Designing a minibinder for a PIN domain-containing protein

The target is a PIN domain-containing protein from Cyclobacteriaceae.

Target sequence: MRYLLDTHVVLWIAFDDTQISQKARDILLTDDTEIYLSAISIWEICIKYRLGKLDLKNHTPETLVDGFKRNFECRFLDLEFDDAVSFFNLNADHHKDPFDRMLVWQALQHRLCIISNDEKIHAYKDTGLKLIW

Starting binder: GFAMRMLIYALIAEAKRRGNPSAREKAKRLMSEYADASAYAPEDPEDGTEMGDIVAEMSLAEIDAKLRRLEAQIERIKAEKRRRQQ

Backbone model:
Amino acid sequence: MRYLLDTHVVLWIAFDDTQISQKARDILLTDDTEIYLSAISIWEICIKYRLGKLDLKNHTPETLVDGFKRNFECRFLDLEFDDAVSFFNLNADHHKDPFDRMLVWQALQHRLCIISNDEKIHAYKDTGLKLIW
Amino acid sequence: GFAMRMLIYALIAEAKRRGNPSAREKAKRLMSEYADASAYAPEDPEDGTEMGDIVAEMSLAEIDAKLRRLEAQIERIKAEKRRRQQ
């Protein structure tokens, strides 16, 4: 089974496991799963960090990413050129956040289940998006 | 904090790479226990980004010893949680 982390879950894995549901935690620790971390989430984290809107404690976005690369069993999902072009086909418009909308599109195109508790992301069920929390 | 989480994730990944299901299941249990008690853990002064490299160099005996030390550390954190919650 193949899963995509929303950006909050990336931060919760690193800094605050108490925010992660038991179901999501079980998935993160299951042996036969593929966990994906999107470049889109990292880009959002970098922007918020630069704006002073995100506390990474004693870390930078670079050391956070290094921690995932070295310690957490996951795959990294680039924003592919074809995904960026085809994004205009995402007809649902449940919210304005371009990072969340691109994560939804990546999940649809790559057949990934999003791990998220965000109700605005869960509204994308009507597109056939798979979600879990 | 961060360093502890990275260490436990690195142990889970390494136990899987080595085909050691006993160590892997113990590390996974410790992650769940730490997550439930982590608010009461002392802050980690160390940068945890390199834990995977360190763990990859450990022998089987060193991994088992590290898991025992983590278990003891997490039991102390759980005891602190119980104490503060009455």
């Amino acid at each position: 089974m193949r899963y995509l982390l929303d950006t909050h879950v990336v931060l919760w894995i690193a800094f605050d496991d108490t925010q992660i549901s038991q179901k999501a935690r079980d998935i993160l620790l299951t042996d036969d799963t593929e966990i994906y971390l999107s470049a889109i989430s990292i880009w959002e984290i970098c922007i918020k960090y630069r704006l002073g809107k995100l506390d990474l404690k004693n870390h930078t976005p670079e050391t956070l990413v290094d921690g995932f690369k070295r310690n957490f069993e996951c795959r990294f999902l680039d924003l592919e050129f074809d995904d960026a072009v085809s994004f205009f086909n995402l007809n649902a418009d449940h919210h304005k956040d371009p990072f969340d909308r691109m994560l939804v599109w990546q999940a649809l195109q790559h057949r990934l289940c999003i791990i998220s508790n965000d109700e605005k992301i869960h509204a994308y069920k009507d597109t056939g998006l798979k979600l879990i929390w | 904090g961060f360093a502890m989480r990275m260490l436990i994730y690195a142990l889970i990944a390494e136990a899987k790479r080595r085909g050691n299901p006993s160590a892997r299941e113990k590390a996974k249990r410790l992650m769940s226990e730490y997550a439930d008690a982590s608010a009461y853990a002392p802050e980690d002064p160390e940068d945890g980004t390199e834990m995977g490299d360190i763990v990859a160099e450990m022998s089987l005996a060193e991994i088992d010893a590290k898991l025992r030390r983590l278990e003891a550390q997490i039991e102390r954190i759980k005891a602190e949680k119980r104490r503060r919650q009455q």

Nothing here is measured: all structures and effects on binding are computed predictions.

1. Q: Is Y9F/E50H predicted to make binding stronger, weaker or no different? A: About the same. Binder Phe9 keeps tyrosine's contacts with target Ile13 and Phe72. Binder His50 gains a hydrogen bond to target Arg70, but binder Thr49 loses packing, perhaps offsetting it. The start remains the working design, which changes only when a mutant improves on it.

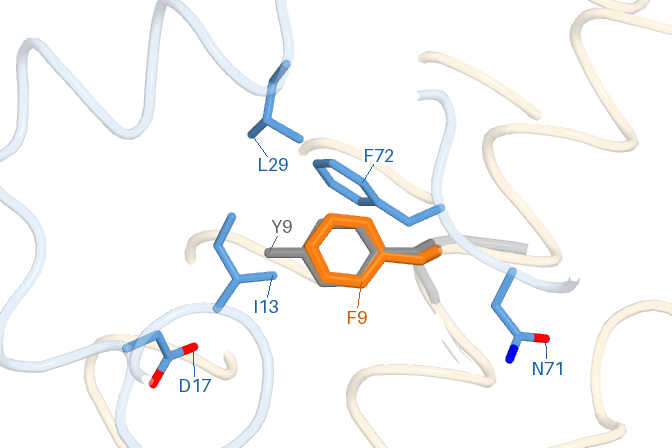
Y9F, with the old side chain gray, the new one orange, and target residues including Ile13 and Phe72 blue. Here and below, any dashes link polar atoms that lie close in one sampled model; the text follows the consensus of the predictions, so the two can differ.

2. Q: Does F2A/D53H damage the interface? A: Yes, predicted binding suffers. The mutant cannot be placed reliably on the target. It removes a ring that rests against target Ala14, Phe15, His59 and Leu64, and a charge that pairs with target Arg70; either loss could matter.

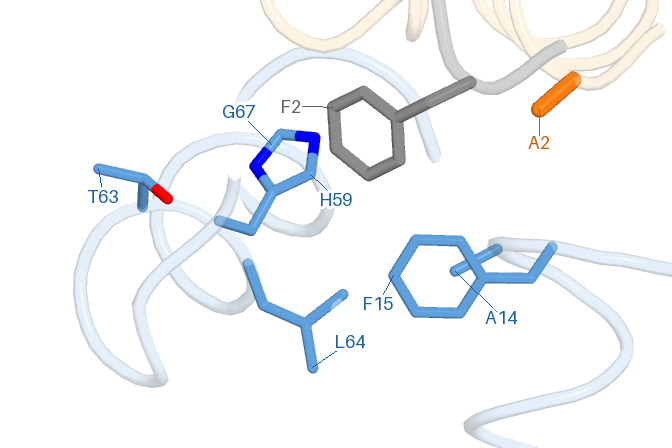
F2A beside target Ala14, Phe15, His59 and Leu64.

3. Q: How does M6W/A13R compare with the working design in predicted affinity? A: It outperforms it, and both mutations are kept. Binder Trp6 retains methionine's contacts with target Gly67 and Asn71 and adds Ala14 and Phe68. Where alanine hardly reached, binder Arg13 hydrogen-bonds to the backbone of target Lys69 and Arg70. The broader ring, the longer polar side chain or both may help.

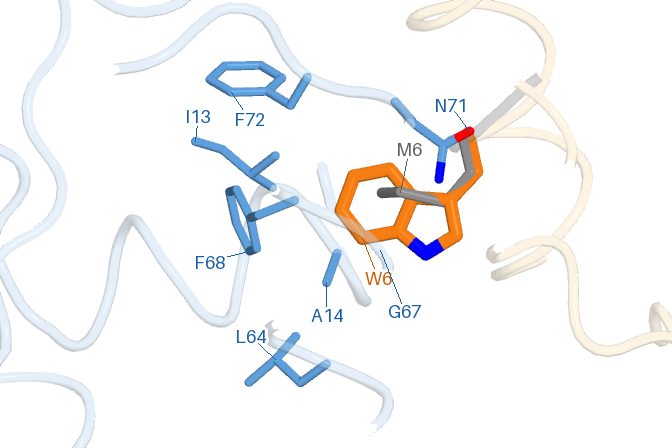
M6W beside target Ala14, Gly67, Phe68 and Asn71.

4. Q: Is Y9F/R13F a stronger binder, a weaker one or unchanged? A: Weaker, by prediction. Binder Phe13 lies against target Phe72 and Glu73 but cannot make arginine's hydrogen bonds, and binder Ala10 loses hold of target Asn71. Since Y9F was tolerated earlier, R13F is the likelier cause.

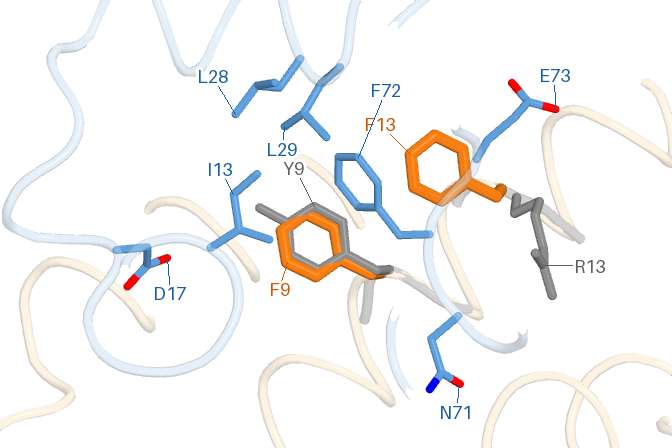
Y9F/R13F near target Ile13, Phe72 and Glu73.

5. Q: Does G48Y harm the interface? A: Yes, modelled binding weakens. Glycine only grazes the target, whereas tyrosine reaches its His59, Thr63 and Gly67. However, binder Arg5 loses its hydrogen bond to target Phe15. The loop may need glycine's flexibility, or the ring may shift the binder.

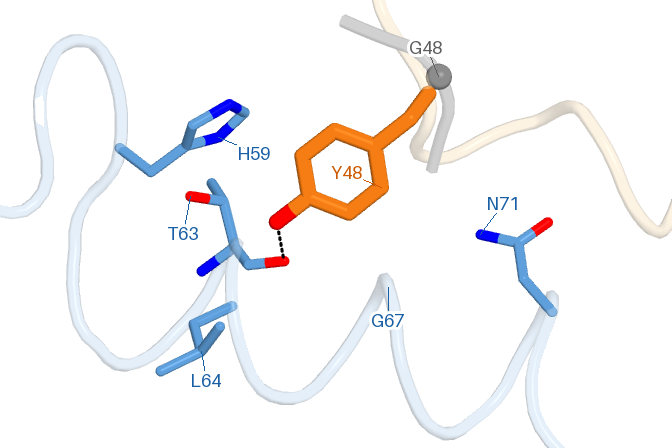
G48Y near target His59, Thr63 and Gly67.

6. Q: How does S32D/A35L measure up to the working design? A: Its predicted affinity falls short. Binder position 32, previously in slight contact, now puts a negative charge near target Asp26, suggesting repulsion. Binder Leu35 keeps alanine's contact with target Arg25 but loses Asp17.

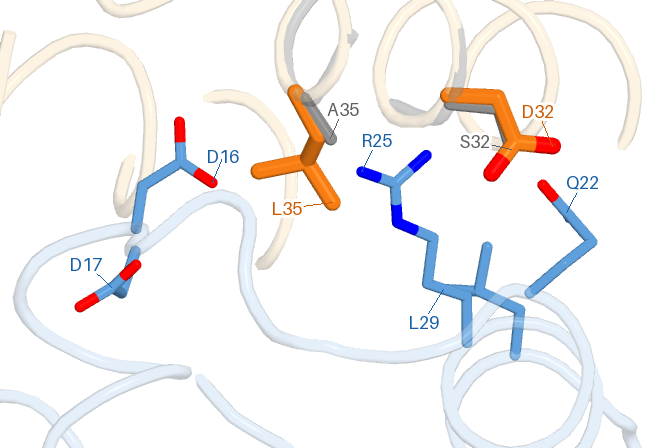
S32D/A35L near target Asp17, Arg25 and Leu29.

7. Q: Where does A10T/T49S belong: stronger, weaker or unchanged? A: Weaker in the model. Binder Thr10 meets target Asn71 as alanine does. Binder Ser49 adds a backbone hydrogen bond to target Arg70 but loses packing on Thr63 and Gly67, plausibly for want of threonine's methyl group.

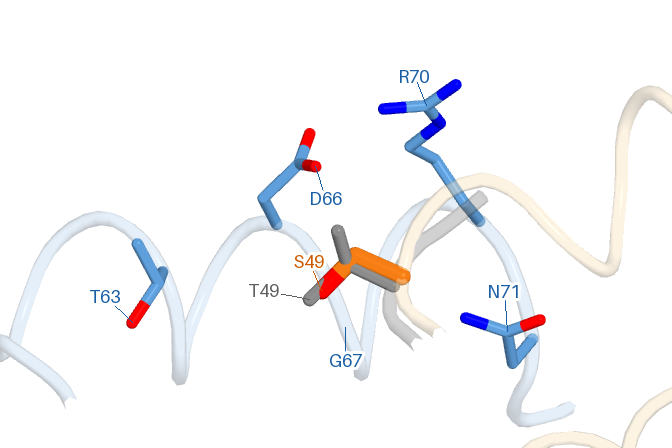
T49S beside target Thr63, Gly67, Arg70 and Asn71.

8. Q: Does Y9M/K28R damage the interface? A: Yes, predicted binding suffers greatly. In the working design, Tyr9 covers target Ile13 and Phe72, while binder Lys28 engages target Leu29 and Asp31. No dependable complex emerges for the mutant, but K28R preserves charge, making the lost ring the stronger suspect.

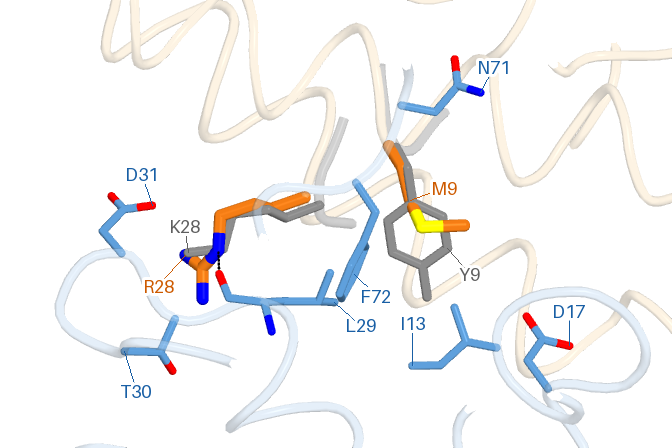
Y9M/K28R near target Ile13, Leu29, Asp31 and Phe72.

9. Q: How does A10L/G48P compare in expected affinity? A: It trails the working design. Binder Leu10 adds nothing to alanine's contacts. Binder Pro48 makes no lasting contact, and neighbouring Thr49 loses its packing on target Gly67 and its hydrogen bond to Asn71. Rigid proline may distort the loop.

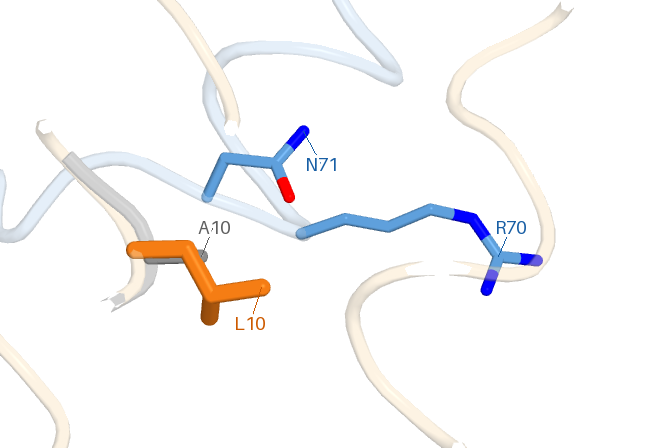
A10L beside target Arg70 and Asn71.

10. Q: Does R5Y/Y9I strengthen binding, weaken it or leave it alone? A: It is predicted to weaken it sharply. The mutant's position is uncertain. Tyrosine cannot replace binder Arg5's salt bridge to target Asp17, and isoleucine lacks the flat ring that meets target Ile13 and Phe72, so both may contribute.

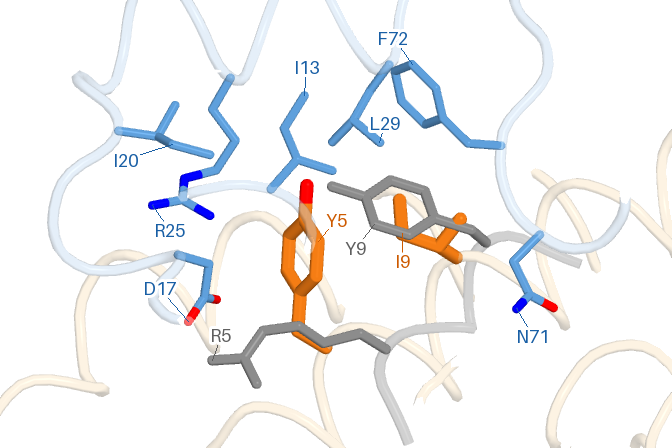
R5Y/Y9I near target Ile13, Asp17 and Phe72.

11. Q: Does M51A hurt the interface? A: No, predicted binding benefits, and the mutation is kept. Both side chains merely brush target Asn71, so direct contact does not explain the gain. Binder Asp47 now hydrogen-bonds to target His59 and touches Thr63, suggesting that less bulk lets the nearby loop settle.

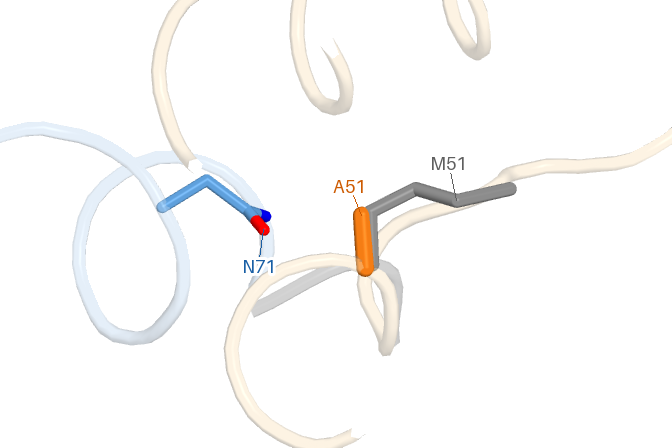
M51A beside target Asn71.

12. Q: How does F2K/E50L fare against the working design? A: Its computed affinity is lower. Binder Lys2 touches only target Phe15, giving up Ala14, His59 and Leu64; a charged chain probably suits this largely nonpolar patch poorly. Binder Leu50 gains packing on target Arg70, but binder Asp47 loses its recent gains.

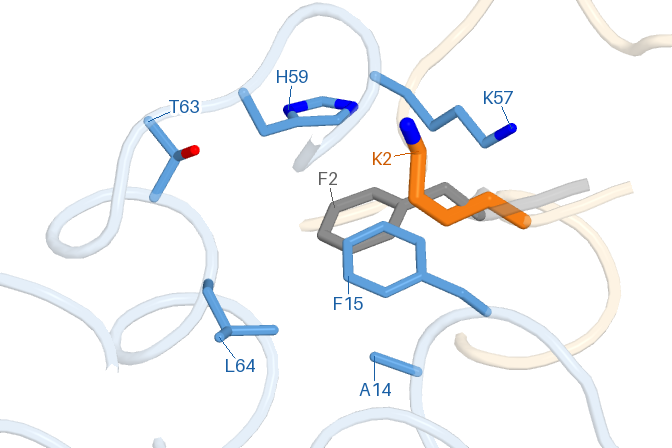
F2K beside target Ala14, Phe15, His59 and Leu64.

13. Q: Is A10D/S38T stronger, weaker or unchanged? A: Far weaker by prediction, with no trustworthy bound arrangement. Binder Ala10 sits close enough to target Asn71 for their backbones to hydrogen-bond, so a charge there may be hard to bury. Binder Ser38 only skims target Thr18 and seems less likely to be responsible.

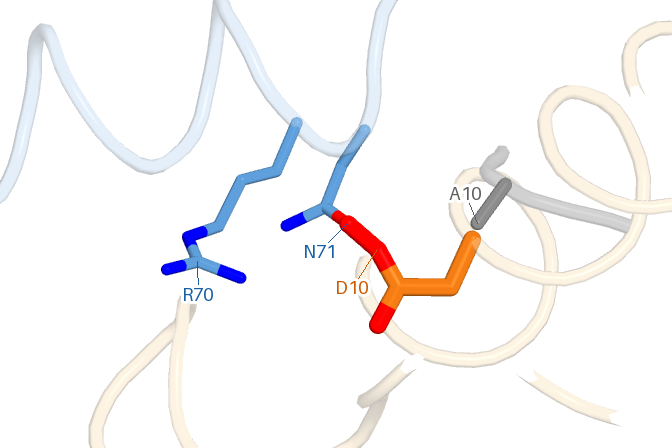
A10D beside target Arg70 and Asn71.

14. Q: Does K26R/A35S damage the interface? A: No, binding is expected to improve, and both mutations carry forward. Binder Ser35 turns alanine's simple contact with target Asp17 into a hydrogen bond, and binder Tyr9 gains one to the backbone of target Ile13. Binder position 26 has no steady contact before or after, so the new hydroxyl is the likelier contributor, though it is not tested alone.

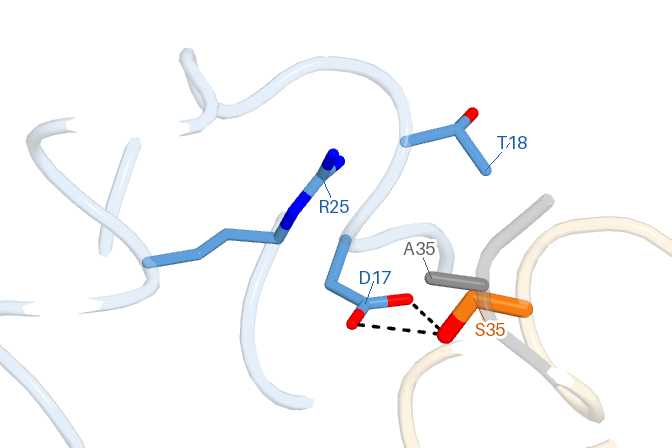
A35S beside target Asp17, Thr18 and Arg25.

15. Q: How does F2M/G52Q compare in predicted affinity? A: It falls below the working design. Binder Met2 keeps most of phenylalanine's contacts but misses target Leu64. Binder Gln52 adds packing on target Arg70, yet binder Ala10 loses its hydrogen bond to target Asn71, perhaps because replacing glycine crowds the site.

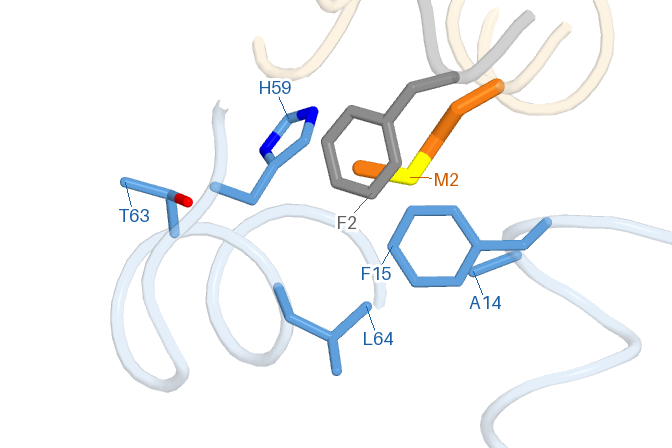
F2M beside target Ala14, Phe15, His59 and Leu64.

16. Q: Which describes F2H/W6N: stronger, weaker or no change? A: Much weaker in the model, which finds no convincing placement. Binder Phe2 and Trp6 together cover target Ala14, Phe15, Leu64 and Phe68. Smaller, more polar replacements probably bury that hydrophobic surface poorly.

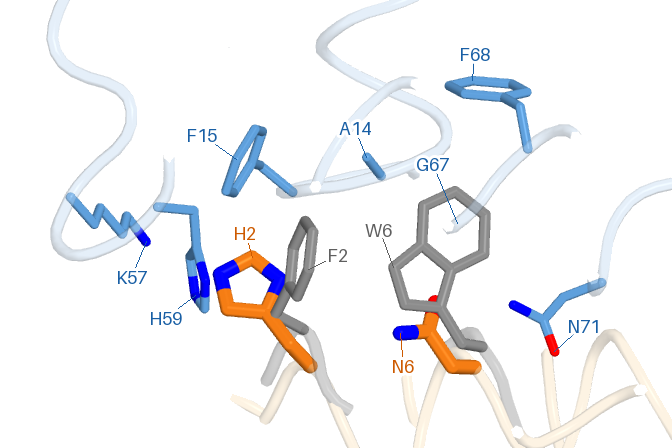
F2H/W6N, overlaid on the earlier design's pose, near target Ala14, Phe15 and Phe68.

17. Q: Does G48A/D53Y harm the interface? A: Yes, predicted binding suffers badly. Binder Tyr53 hydrogen-bonds to and leans on target Arg70, but aspartate's salt bridge is gone. Binder Ala48 makes no steady contact, and adjacent Asp47 loses its hydrogen bond to target His59. Lost charge pairing and a stiffer loop are both plausible causes.

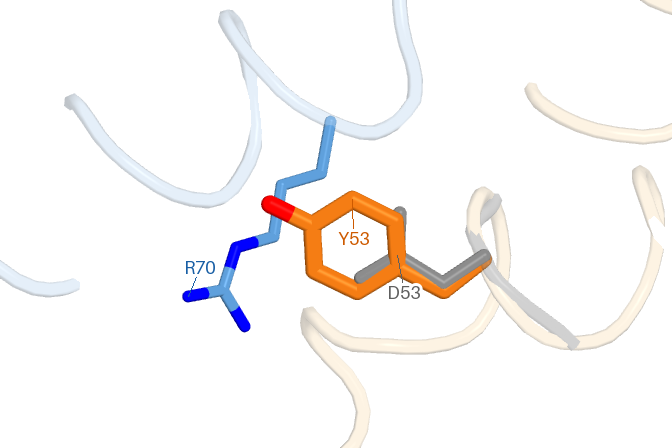
D53Y beside target Arg70.

18. Q: How does D47Y/T49Q stand against the working design? A: It falls short in predicted affinity. Binder Tyr47 gives up aspartate's contacts with target His59 and Thr63. Binder Gln49 loses threonine's hydrogen bond to target Asp66 and its packing on Gly67. Longer side chains seem to fit this loop poorly.

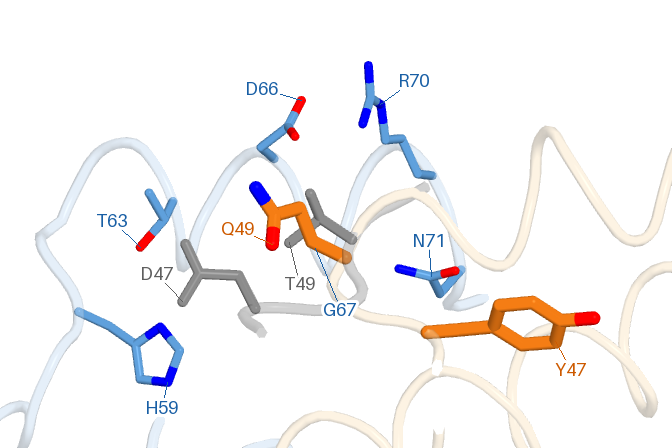
D47Y/T49Q near target His59, Thr63, Asp66 and Gly67.

The best design carries M6W/A13R/K26R/A35S/M51A. It is predicted to bind far better than the start, with a confidently modelled interface.

Final binder: GFAMRWLIYALIREAKRRGNPSARERAKRLMSEYSDASAYAPEDPEDGTEAGDIVAEMSLAEIDAKLRRLEAQIERIKAEKRRRQQ

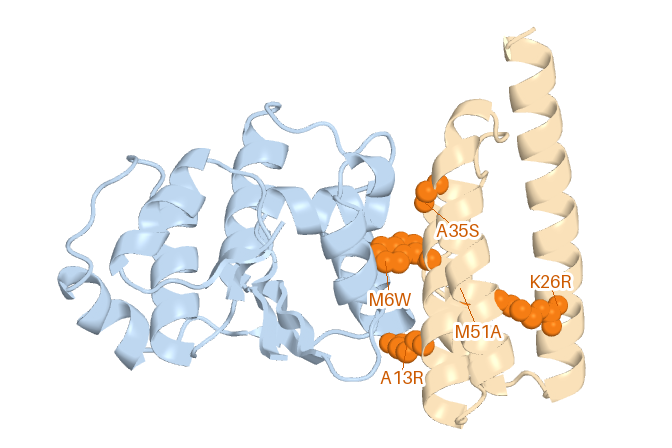
The final complex, with the target pale blue, the binder pale orange and the mutated side chains as orange spheres.

The predictions favor aromatic rings along the binder's first helix: Phe2 against target Phe15 and Leu64, Trp6 against target Ala14 and Phe68, and Tyr9 against target Ile13 and Phe72. Near target Asn71, they favor small binder residues: Ala10, Gly48, Ala51 and Gly52.

Around this core, they favor matched polar partners. Binder Arg5 and Ser35 meet target Asp17, binder Arg13 and Asp53 engage the backbone and charge of target Arg70, respectively, and binder Asp47 and Thr49 hydrogen-bond to target His59 and Asp66.

They argue against removing the rings, enlarging or stiffening the binder's loop, giving up the salt bridges at binder positions 5 and 53, or placing acids at its positions 10 and 32. Most mutations come in pairs, so these preferences for individual positions remain largely inferences.